The target is a YlxR family protein from Mesomycoplasma.

Target sequence: MKNNKSYSRKCIFTGEILEIDKLLRFTKNKSNIVIFDKDKNLQGRGSYLKNDFEIVTKALDKKSFNRSFKMNISKENYEELRKEVILFYGKN

Starting antibody Fv: VH: QVQLVQSGAELKKPGASVKLSCKASGYTFTDFFISWVKQATGQGLEWIGEIQPDSGRTYYNEKFKGRATLTADKSTSTAYMELRSLRSEDSAVYFCARETDDNYFDIWGTGTTVTVSS VL: DIQMTQSPSSLSASVGDRVTITCKASDHINKKLAWYQQKPGQAPRLLISGASTLQTGVPSRFSGSGTGKDYTLTISSLQPEDFATYYCQQVLLSPYTFGGGTKVEIK

None of these binders has been made or tested, so every structure and binding effect described is a prediction.

## Design 1: H:N103D

H:Asn103, in CDR-H3, hydrogen-bonds to the target's Lys62. (H: and L: mark the binder's heavy and light chains, each numbered sequentially; target residues have no prefix.) With H:N103D, the binder is predicted to bind less avidly. Aspartate could in principle pair with lysine, but no reliable pose emerges. Perhaps Lys62, already paired with H:Glu99, has little use for another acid. The starting antibody remains the working design.

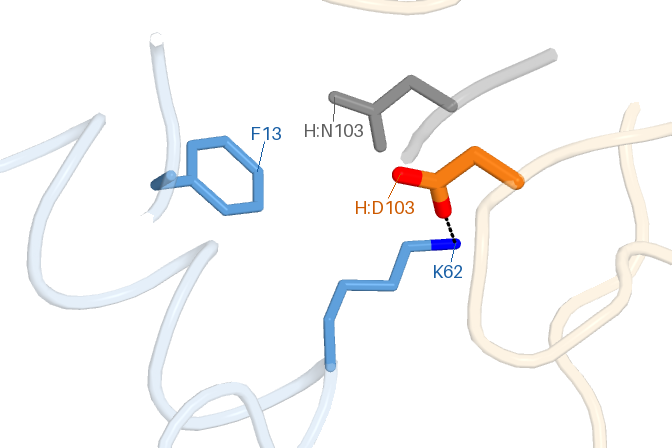
H:N103D near Phe13 and Lys62, with the old side chain in gray, the new one in orange and target residues in blue. Each close-up shows one of several predicted models, with close polar atoms joined by dashes; the discussion ignores those that don't recur across predictions.

## Design 2: L:S94P

L:Ser94, in CDR-L3, hydrogen-bonds to Glu54 through both its backbone and its side chain. Carrying L:S94P, the binder is expected to bind far more weakly than the working design. Its placement is uncertain, but proline has neither a backbone NH nor a hydroxyl, so it probably forfeits both interactions.

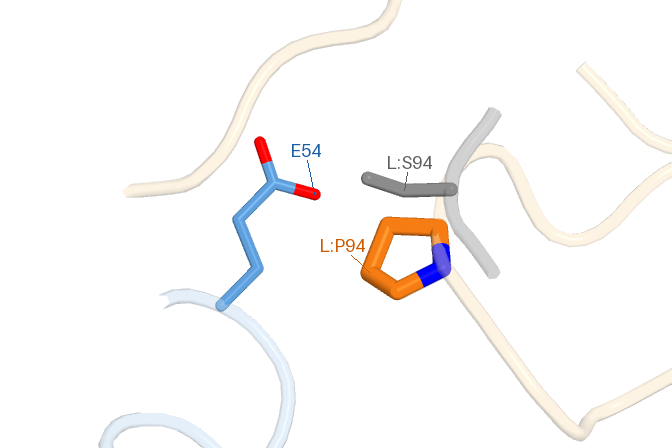
L:S94P beside the target's Glu54.

## Design 3: H:F33Y

H:Phe33, in CDR-H1, rests against Lys58, Asp61 and Lys62. The predicted affinity conferred by H:F33Y trails that of the working design. The added hydroxyl may be hard to accommodate in these surroundings, though there is no dependable pose to show why.

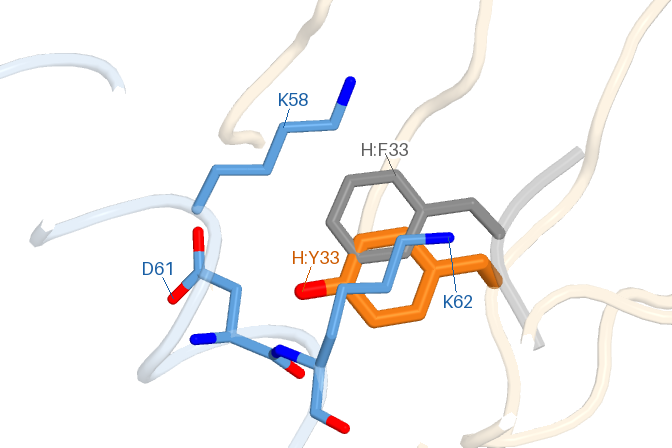
H:F33Y with the target's Lys58, Asp61 and Lys62.

## Design 4: H:D54Q and H:R57E

In CDR-H2, H:Asp54 forms a salt bridge with Lys75, while H:Arg57 pairs with Asp61 and Glu79 and lies against the like-charged Arg82. Computed affinity following H:D54Q and H:R57E turns out much lower. The new contacts are unresolved. Neutralizing one charge and reversing the other would plausibly break the salt bridges, but each mutation's share is unknown.

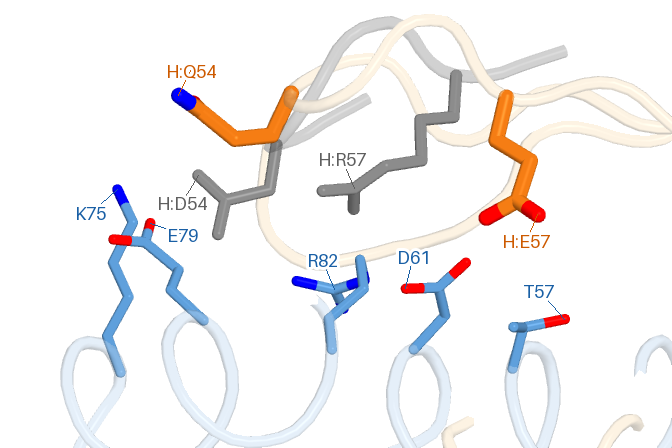
H:D54Q and H:R57E among the target's Thr57, Asp61, Lys75, Glu79 and Arg82.

## Design 5: H:R57W and L:K32I

Tryptophan replaces the salt-bridging H:Arg57, and isoleucine replaces L:Lys32, a CDR-L1 residue that touches Thr14 and hydrogen-bonds to the Phe13 backbone. The predicted binding outlook is strongly negative. No clear binding geometry emerges, possibly because both sites trade a charged hydrogen-bond donor for a largely hydrophobic group.

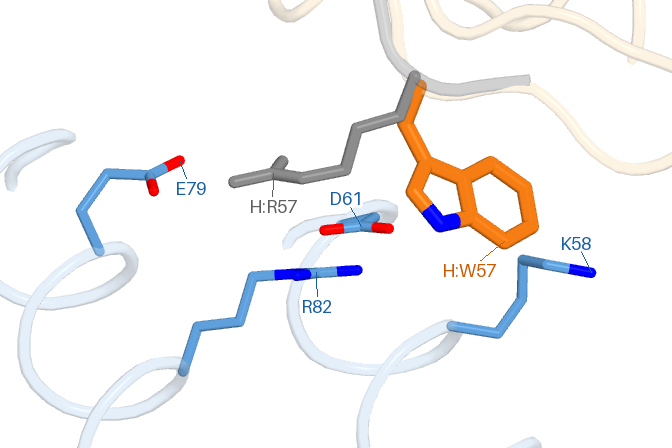
H:R57W overlaid on the working design's pose, near Lys58, Asp61, Glu79 and Arg82.

## Design 6: H:T100M

H:Thr100, in CDR-H3, hydrogen-bonds to Lys62 through its backbone. With H:T100M, the binder is predicted to bind about as before. Methionine makes no lasting contact with the target, suggesting that the side chain here matters little. The mutation is not kept.

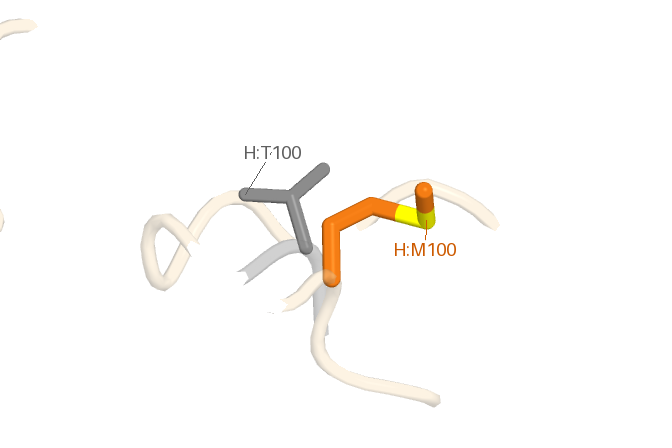
H:T100M, with no target residue close enough to draw.

## Design 7: H:D101T

Next along the loop, H:Asp101 only grazes Phe13 and Lys62. The H:D101T binder is expected to bind more weakly than the working design. Its pose is uncertain, and such faint original contacts do not explain the loss.

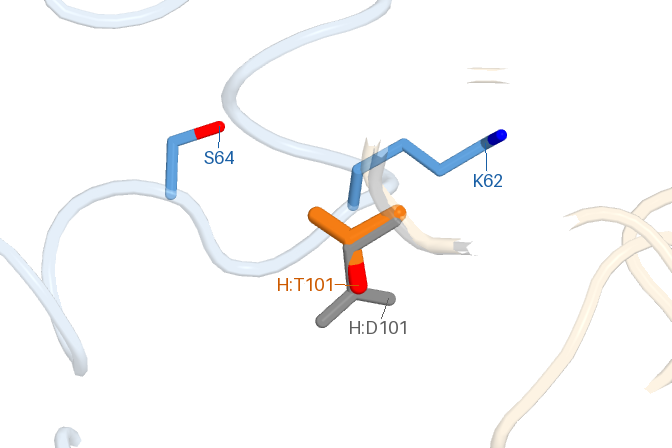
H:D101T overlaid on the working design's pose, near Lys62 and Ser64.

## Design 8: H:Y104D

H:Tyr104, also in CDR-H3, has no consistent contact with the target. The modelled affinity conferred by H:Y104D roughly equals that of the working design. Aspartate does not engage the target either, which may explain the tolerance, although a hydrogen bond from L:Ser94 to Glu54 disappears. The working design keeps its tyrosine.

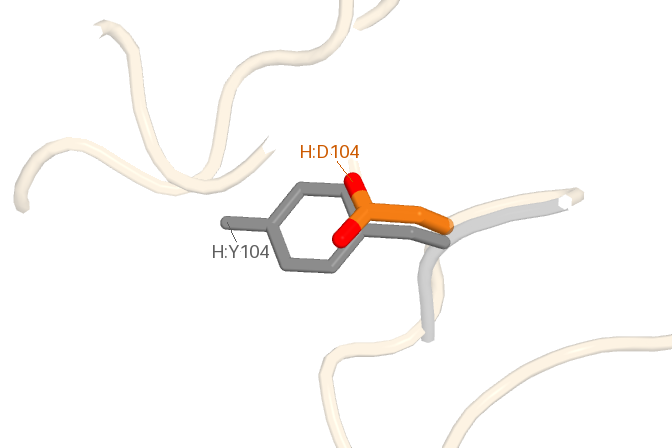
H:Y104D, with the earlier binder overlaid on the new pose and no target residue near enough to draw.

## Design 9: L:K32R

Arginine takes over from L:Lys32, which touches Thr14 and bonds to the Phe13 backbone. Predicted affinity following L:K32R turns out lower. The charge is preserved, so the bulkier tip may fit this interface less well, but without a trustworthy pose that remains a guess.

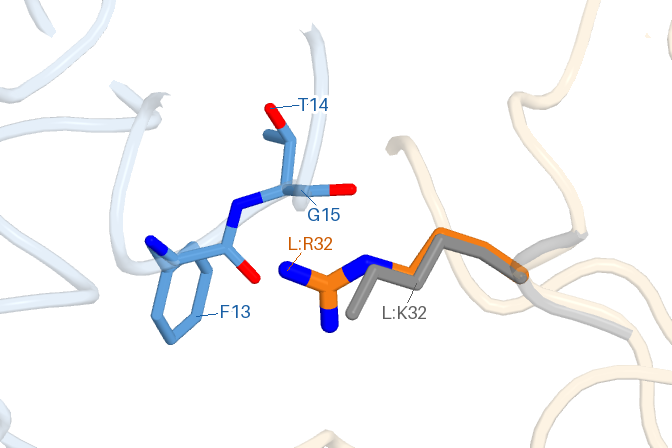
L:K32R overlaid on the working design's pose, beside Phe13, Thr14 and Gly15.

## Design 10: H:R57A

This mutation trims H:Arg57, the partner of Asp61 and Glu79, to a methyl group. The computed binding outlook is strongly negative. The complex cannot be placed with confidence, but alanine cannot form salt bridges, and losing them likely outweighs any relief from repulsion by Arg82.

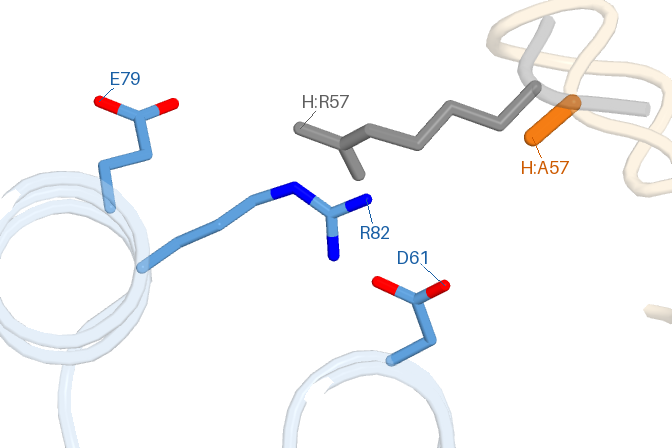
H:R57A with the target's Asp61, Glu79 and Arg82.

## Design 11: H:Y59F and L:K32R

H:Tyr59, in CDR-H2, leans on Lys58 and hydrogen-bonds to Asp61 and Arg82, while L:Lys32 meets Phe13 and Thr14. With H:Y59F and L:K32R, the binder is predicted to bind far less avidly. Its contacts are unclear. The drop exceeds that of L:K32R alone, suggesting that the tyrosine hydroxyl is useful in this setting.

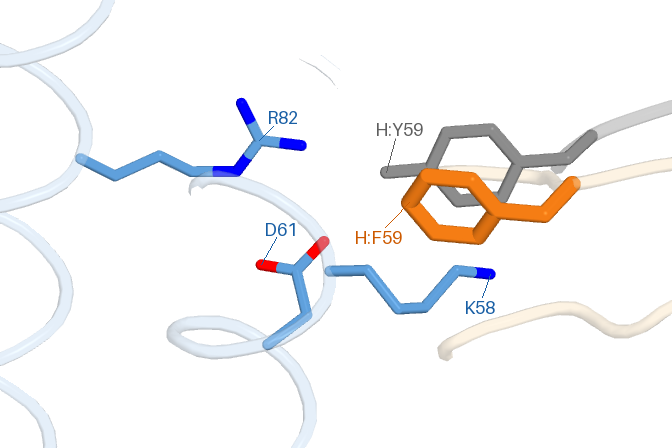
H:Y59F with the target's Lys58, Asp61 and Arg82.

## Design 12: H:F33I

Isoleucine replaces the H:Phe33 ring that lies against Lys58, Asp61 and Lys62. This binder is expected to bind much more weakly than the working design. No convincing pose is found. A smaller, branched side chain probably cannot cover the surface that a flat ring does.

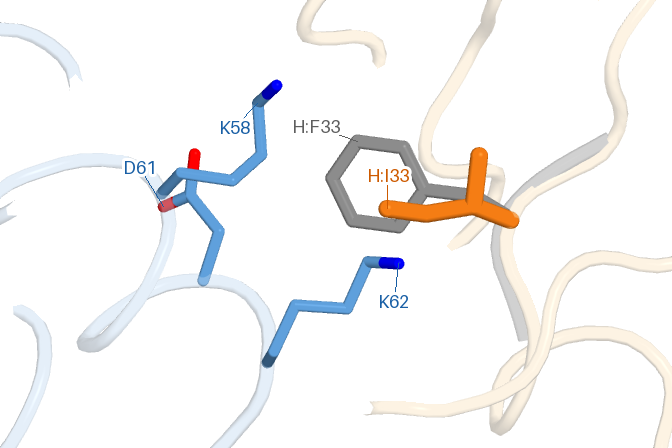
H:F33I overlaid on the working design's pose, near Lys58, Asp61 and Lys62.

## Design 13: H:R57K and L:Y96F

H:Arg57 bridges to Asp61 and Glu79, and L:Tyr96, in CDR-L3, hydrogen-bonds to Lys58. The predicted affinity conferred by H:R57K and L:Y96F falls far behind that of the working design. The geometry is uncertain. Lysine lacks arginine's broad, forked tip and phenylalanine lacks the hydroxyl, so either or both could be responsible.

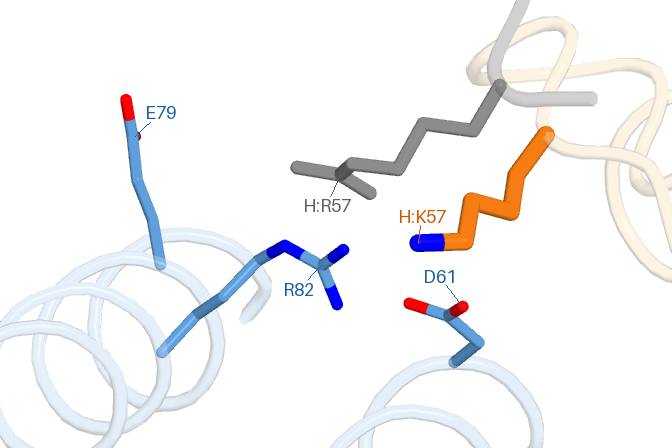
H:R57K with the target's Asp61, Glu79 and Arg82.

## Design 14: H:Q52F

H:Gln52, in CDR-H2, touches Asp61 and hydrogen-bonds to its backbone. Computed affinity following H:Q52F turns out higher. Phenylalanine gives up the hydrogen bond but still lies against Asp61. Nearby, H:Tyr59 trades its bond to Asp61 for one to Thr57 and gains contact with Glu54. A rigid ring may fit this helix surface better than a flexible amide does. H:Q52F joins the working design.

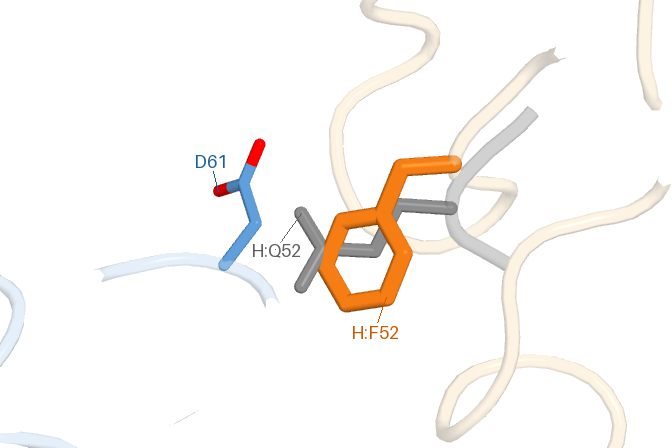
H:Q52F beside the target's Asp61.

## Design 15: H:F33Y

In the new working design, H:Phe33 contacts Asp61 and Lys62. With H:F33Y, the binder is predicted to bind far more avidly. Tyrosine keeps that packing and adds a hydrogen bond to Asp61. H:Arg57 now rests on Thr57 instead of Arg82, and H:Tyr59 loses its bond to Thr57.

The same mutation was unfavorable in design 3, and the only difference is H:Q52F. By rearranging the partners of Asp61, that change may have left it free to accept the new hydroxyl. The working design now carries both mutations.

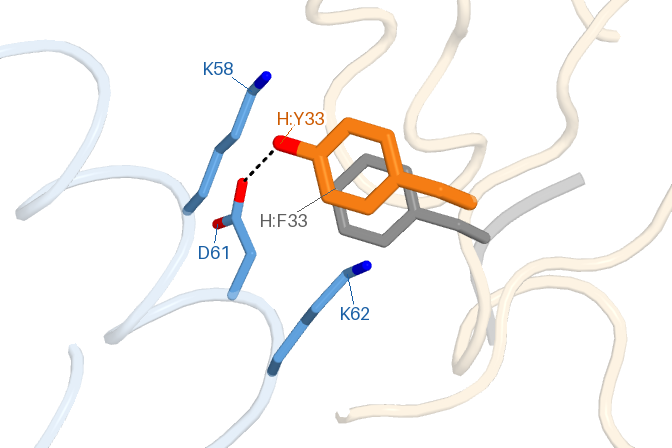
H:F33Y near the target's Lys58, Asp61 and Lys62.

## Design 16: H:Y33W

Tryptophan replaces H:Tyr33, which hydrogen-bonds to Asp61 and lies against it and Lys62. This binder is expected to bind far more weakly than the working design. The new ring touches the same residues but bonds to the backbone of Asp61, and the pose shifts. H:Phe52, H:Arg57 and H:Tyr59 lose their packing against Asp61, Thr57 and Glu54, respectively, and L:Lys32 approaches the like-charged Arg67. The ring seems too large, and new links from H:Glu50 to Lys62 and H:Tyr59 to Asp61 apparently cannot compensate.

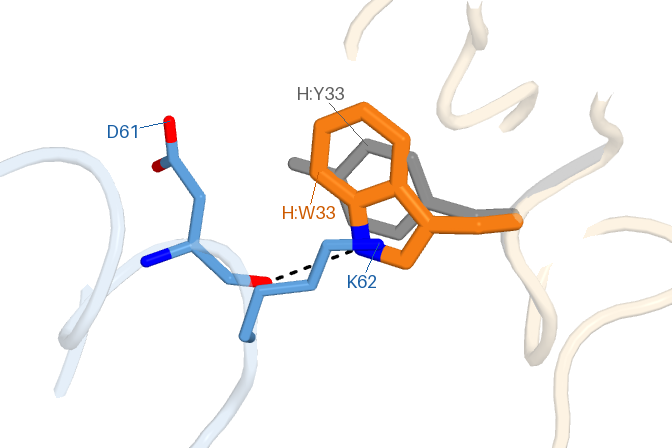
H:Y33W near Asp61 and Lys62, with the earlier binder overlaid on the new pose.

## Design 17: H:D102F and L:K32R

H:Asp102, in CDR-H3, forms a salt bridge with Arg67, and L:Lys32 at this stage only touches Thr14. The predicted affinity conferred by H:D102F and L:K32R exceeds that of the working design. H:Phe102 settles against Phe13 and Arg67, both chemically good neighbors for an aromatic ring. L:Arg32 keeps the Thr14 contact and hydrogen-bonds to the backbones of Phe13 and Thr14.

Either change could contribute. L:K32R alone was unfavorable in the starting antibody, but neither mutation is isolated in this background. Both are carried forward.

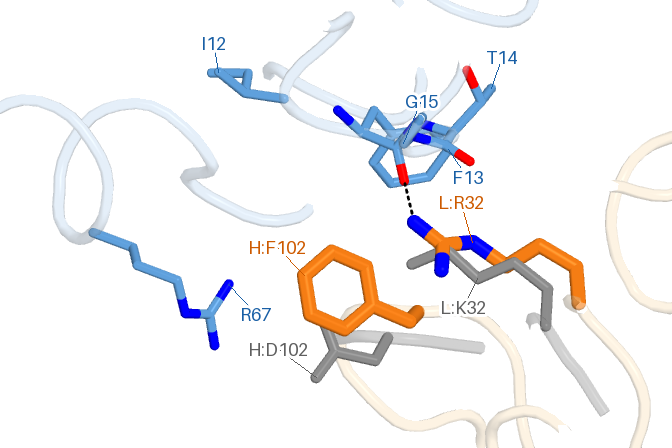
H:D102F and L:K32R with the target's Ile12, Phe13, Thr14, Gly15 and Arg67.

## Design 18: H:Y33H

H:Tyr33 still covers Asp61 and Lys62 and hydrogen-bonds to Asp61. Modelled affinity following H:Y33H turns out lower. Histidine makes the same kinds of contact, so these alone do not explain the drop. Its smaller, more polar ring may fill the space less well. Tyrosine stays.

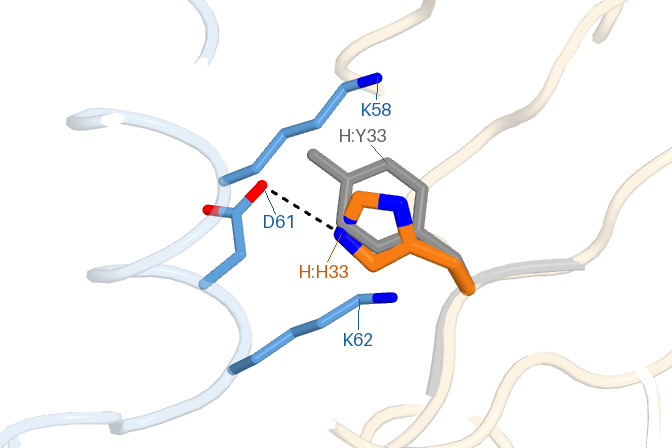
H:Y33H with the target's Lys58, Asp61 and Lys62.

## What this target wants

The best binder overall is design 17, which combines H:F33Y, H:Q52F, H:D102F and L:K32R. It is predicted to bind far more strongly than the starting antibody, and its interface is modelled with confidence.

Final sequence: VH: QVQLVQSGAELKKPGASVKLSCKASGYTFTDFYISWVKQATGQGLEWIGEIFPDSGRTYYNEKFKGRATLTADKSTSTAYMELRSLRSEDSAVYFCARETDFNYFDIWGTGTTVTVSS VL: DIQMTQSPSSLSASVGDRVTITCKASDHINKRLAWYQQKPGQAPRLLISGASTLQTGVPSRFSGSGTGKDYTLTISSLQPEDFATYYCQQVLLSPYTFGGGTKVEIK

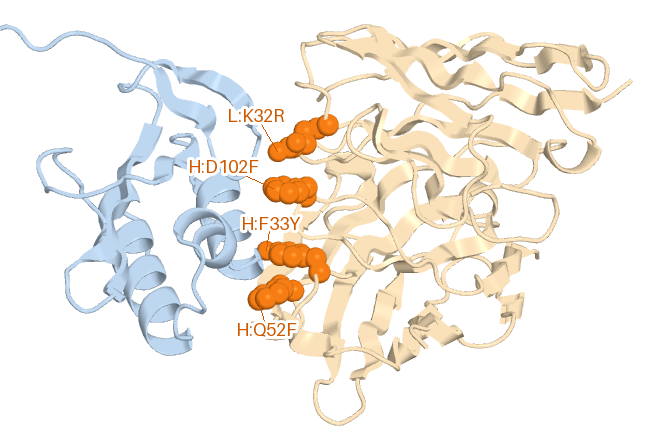
The final complex, with the target in pale blue, the binder in pale orange and the mutated side chains as orange spheres.

The predictions favor aromatic rings along the target helix from Glu54 to Lys62: H:Phe52 on Asp61, H:Tyr59 on Glu54 and Lys58, and H:Tyr33 on Asp61 and Lys62. Tyrosine is the preferred residue at H:33, but only once H:Phe52 is present.

Around those rings, they favor complementary charges. H:Arg57 pairs with Asp61, while H:Glu50, H:Glu99, H:Asp31, H:Asp101 and H:Asp54 meet Lys58, Lys62, Lys63, Arg67 and Lys75, respectively. Neutral polar residues add hydrogen bonds: H:Asn103 to Lys62, L:Ser94 to Glu54 and L:Tyr96 to Lys58.

At the patch from Phe13 to Gly15, the favored arrangement offers hydrogen bonds to the target backbone from L:Asn30 and L:Arg32, with the arginine supported only as a pair with the H:Phe102 ring. The side chains tried at H:100 and H:104 make little difference.

The predictions argue against removing H:Arg57, placing proline at L:94, putting threonine at H:101 or an acid at H:103, and using isoleucine, histidine or tryptophan at H:33. Removing the hydroxyl from H:Tyr59 or L:Tyr96 also looks risky, though each was tried only alongside another mutation. Around Asp61 especially, a side chain is best judged together with its neighbors.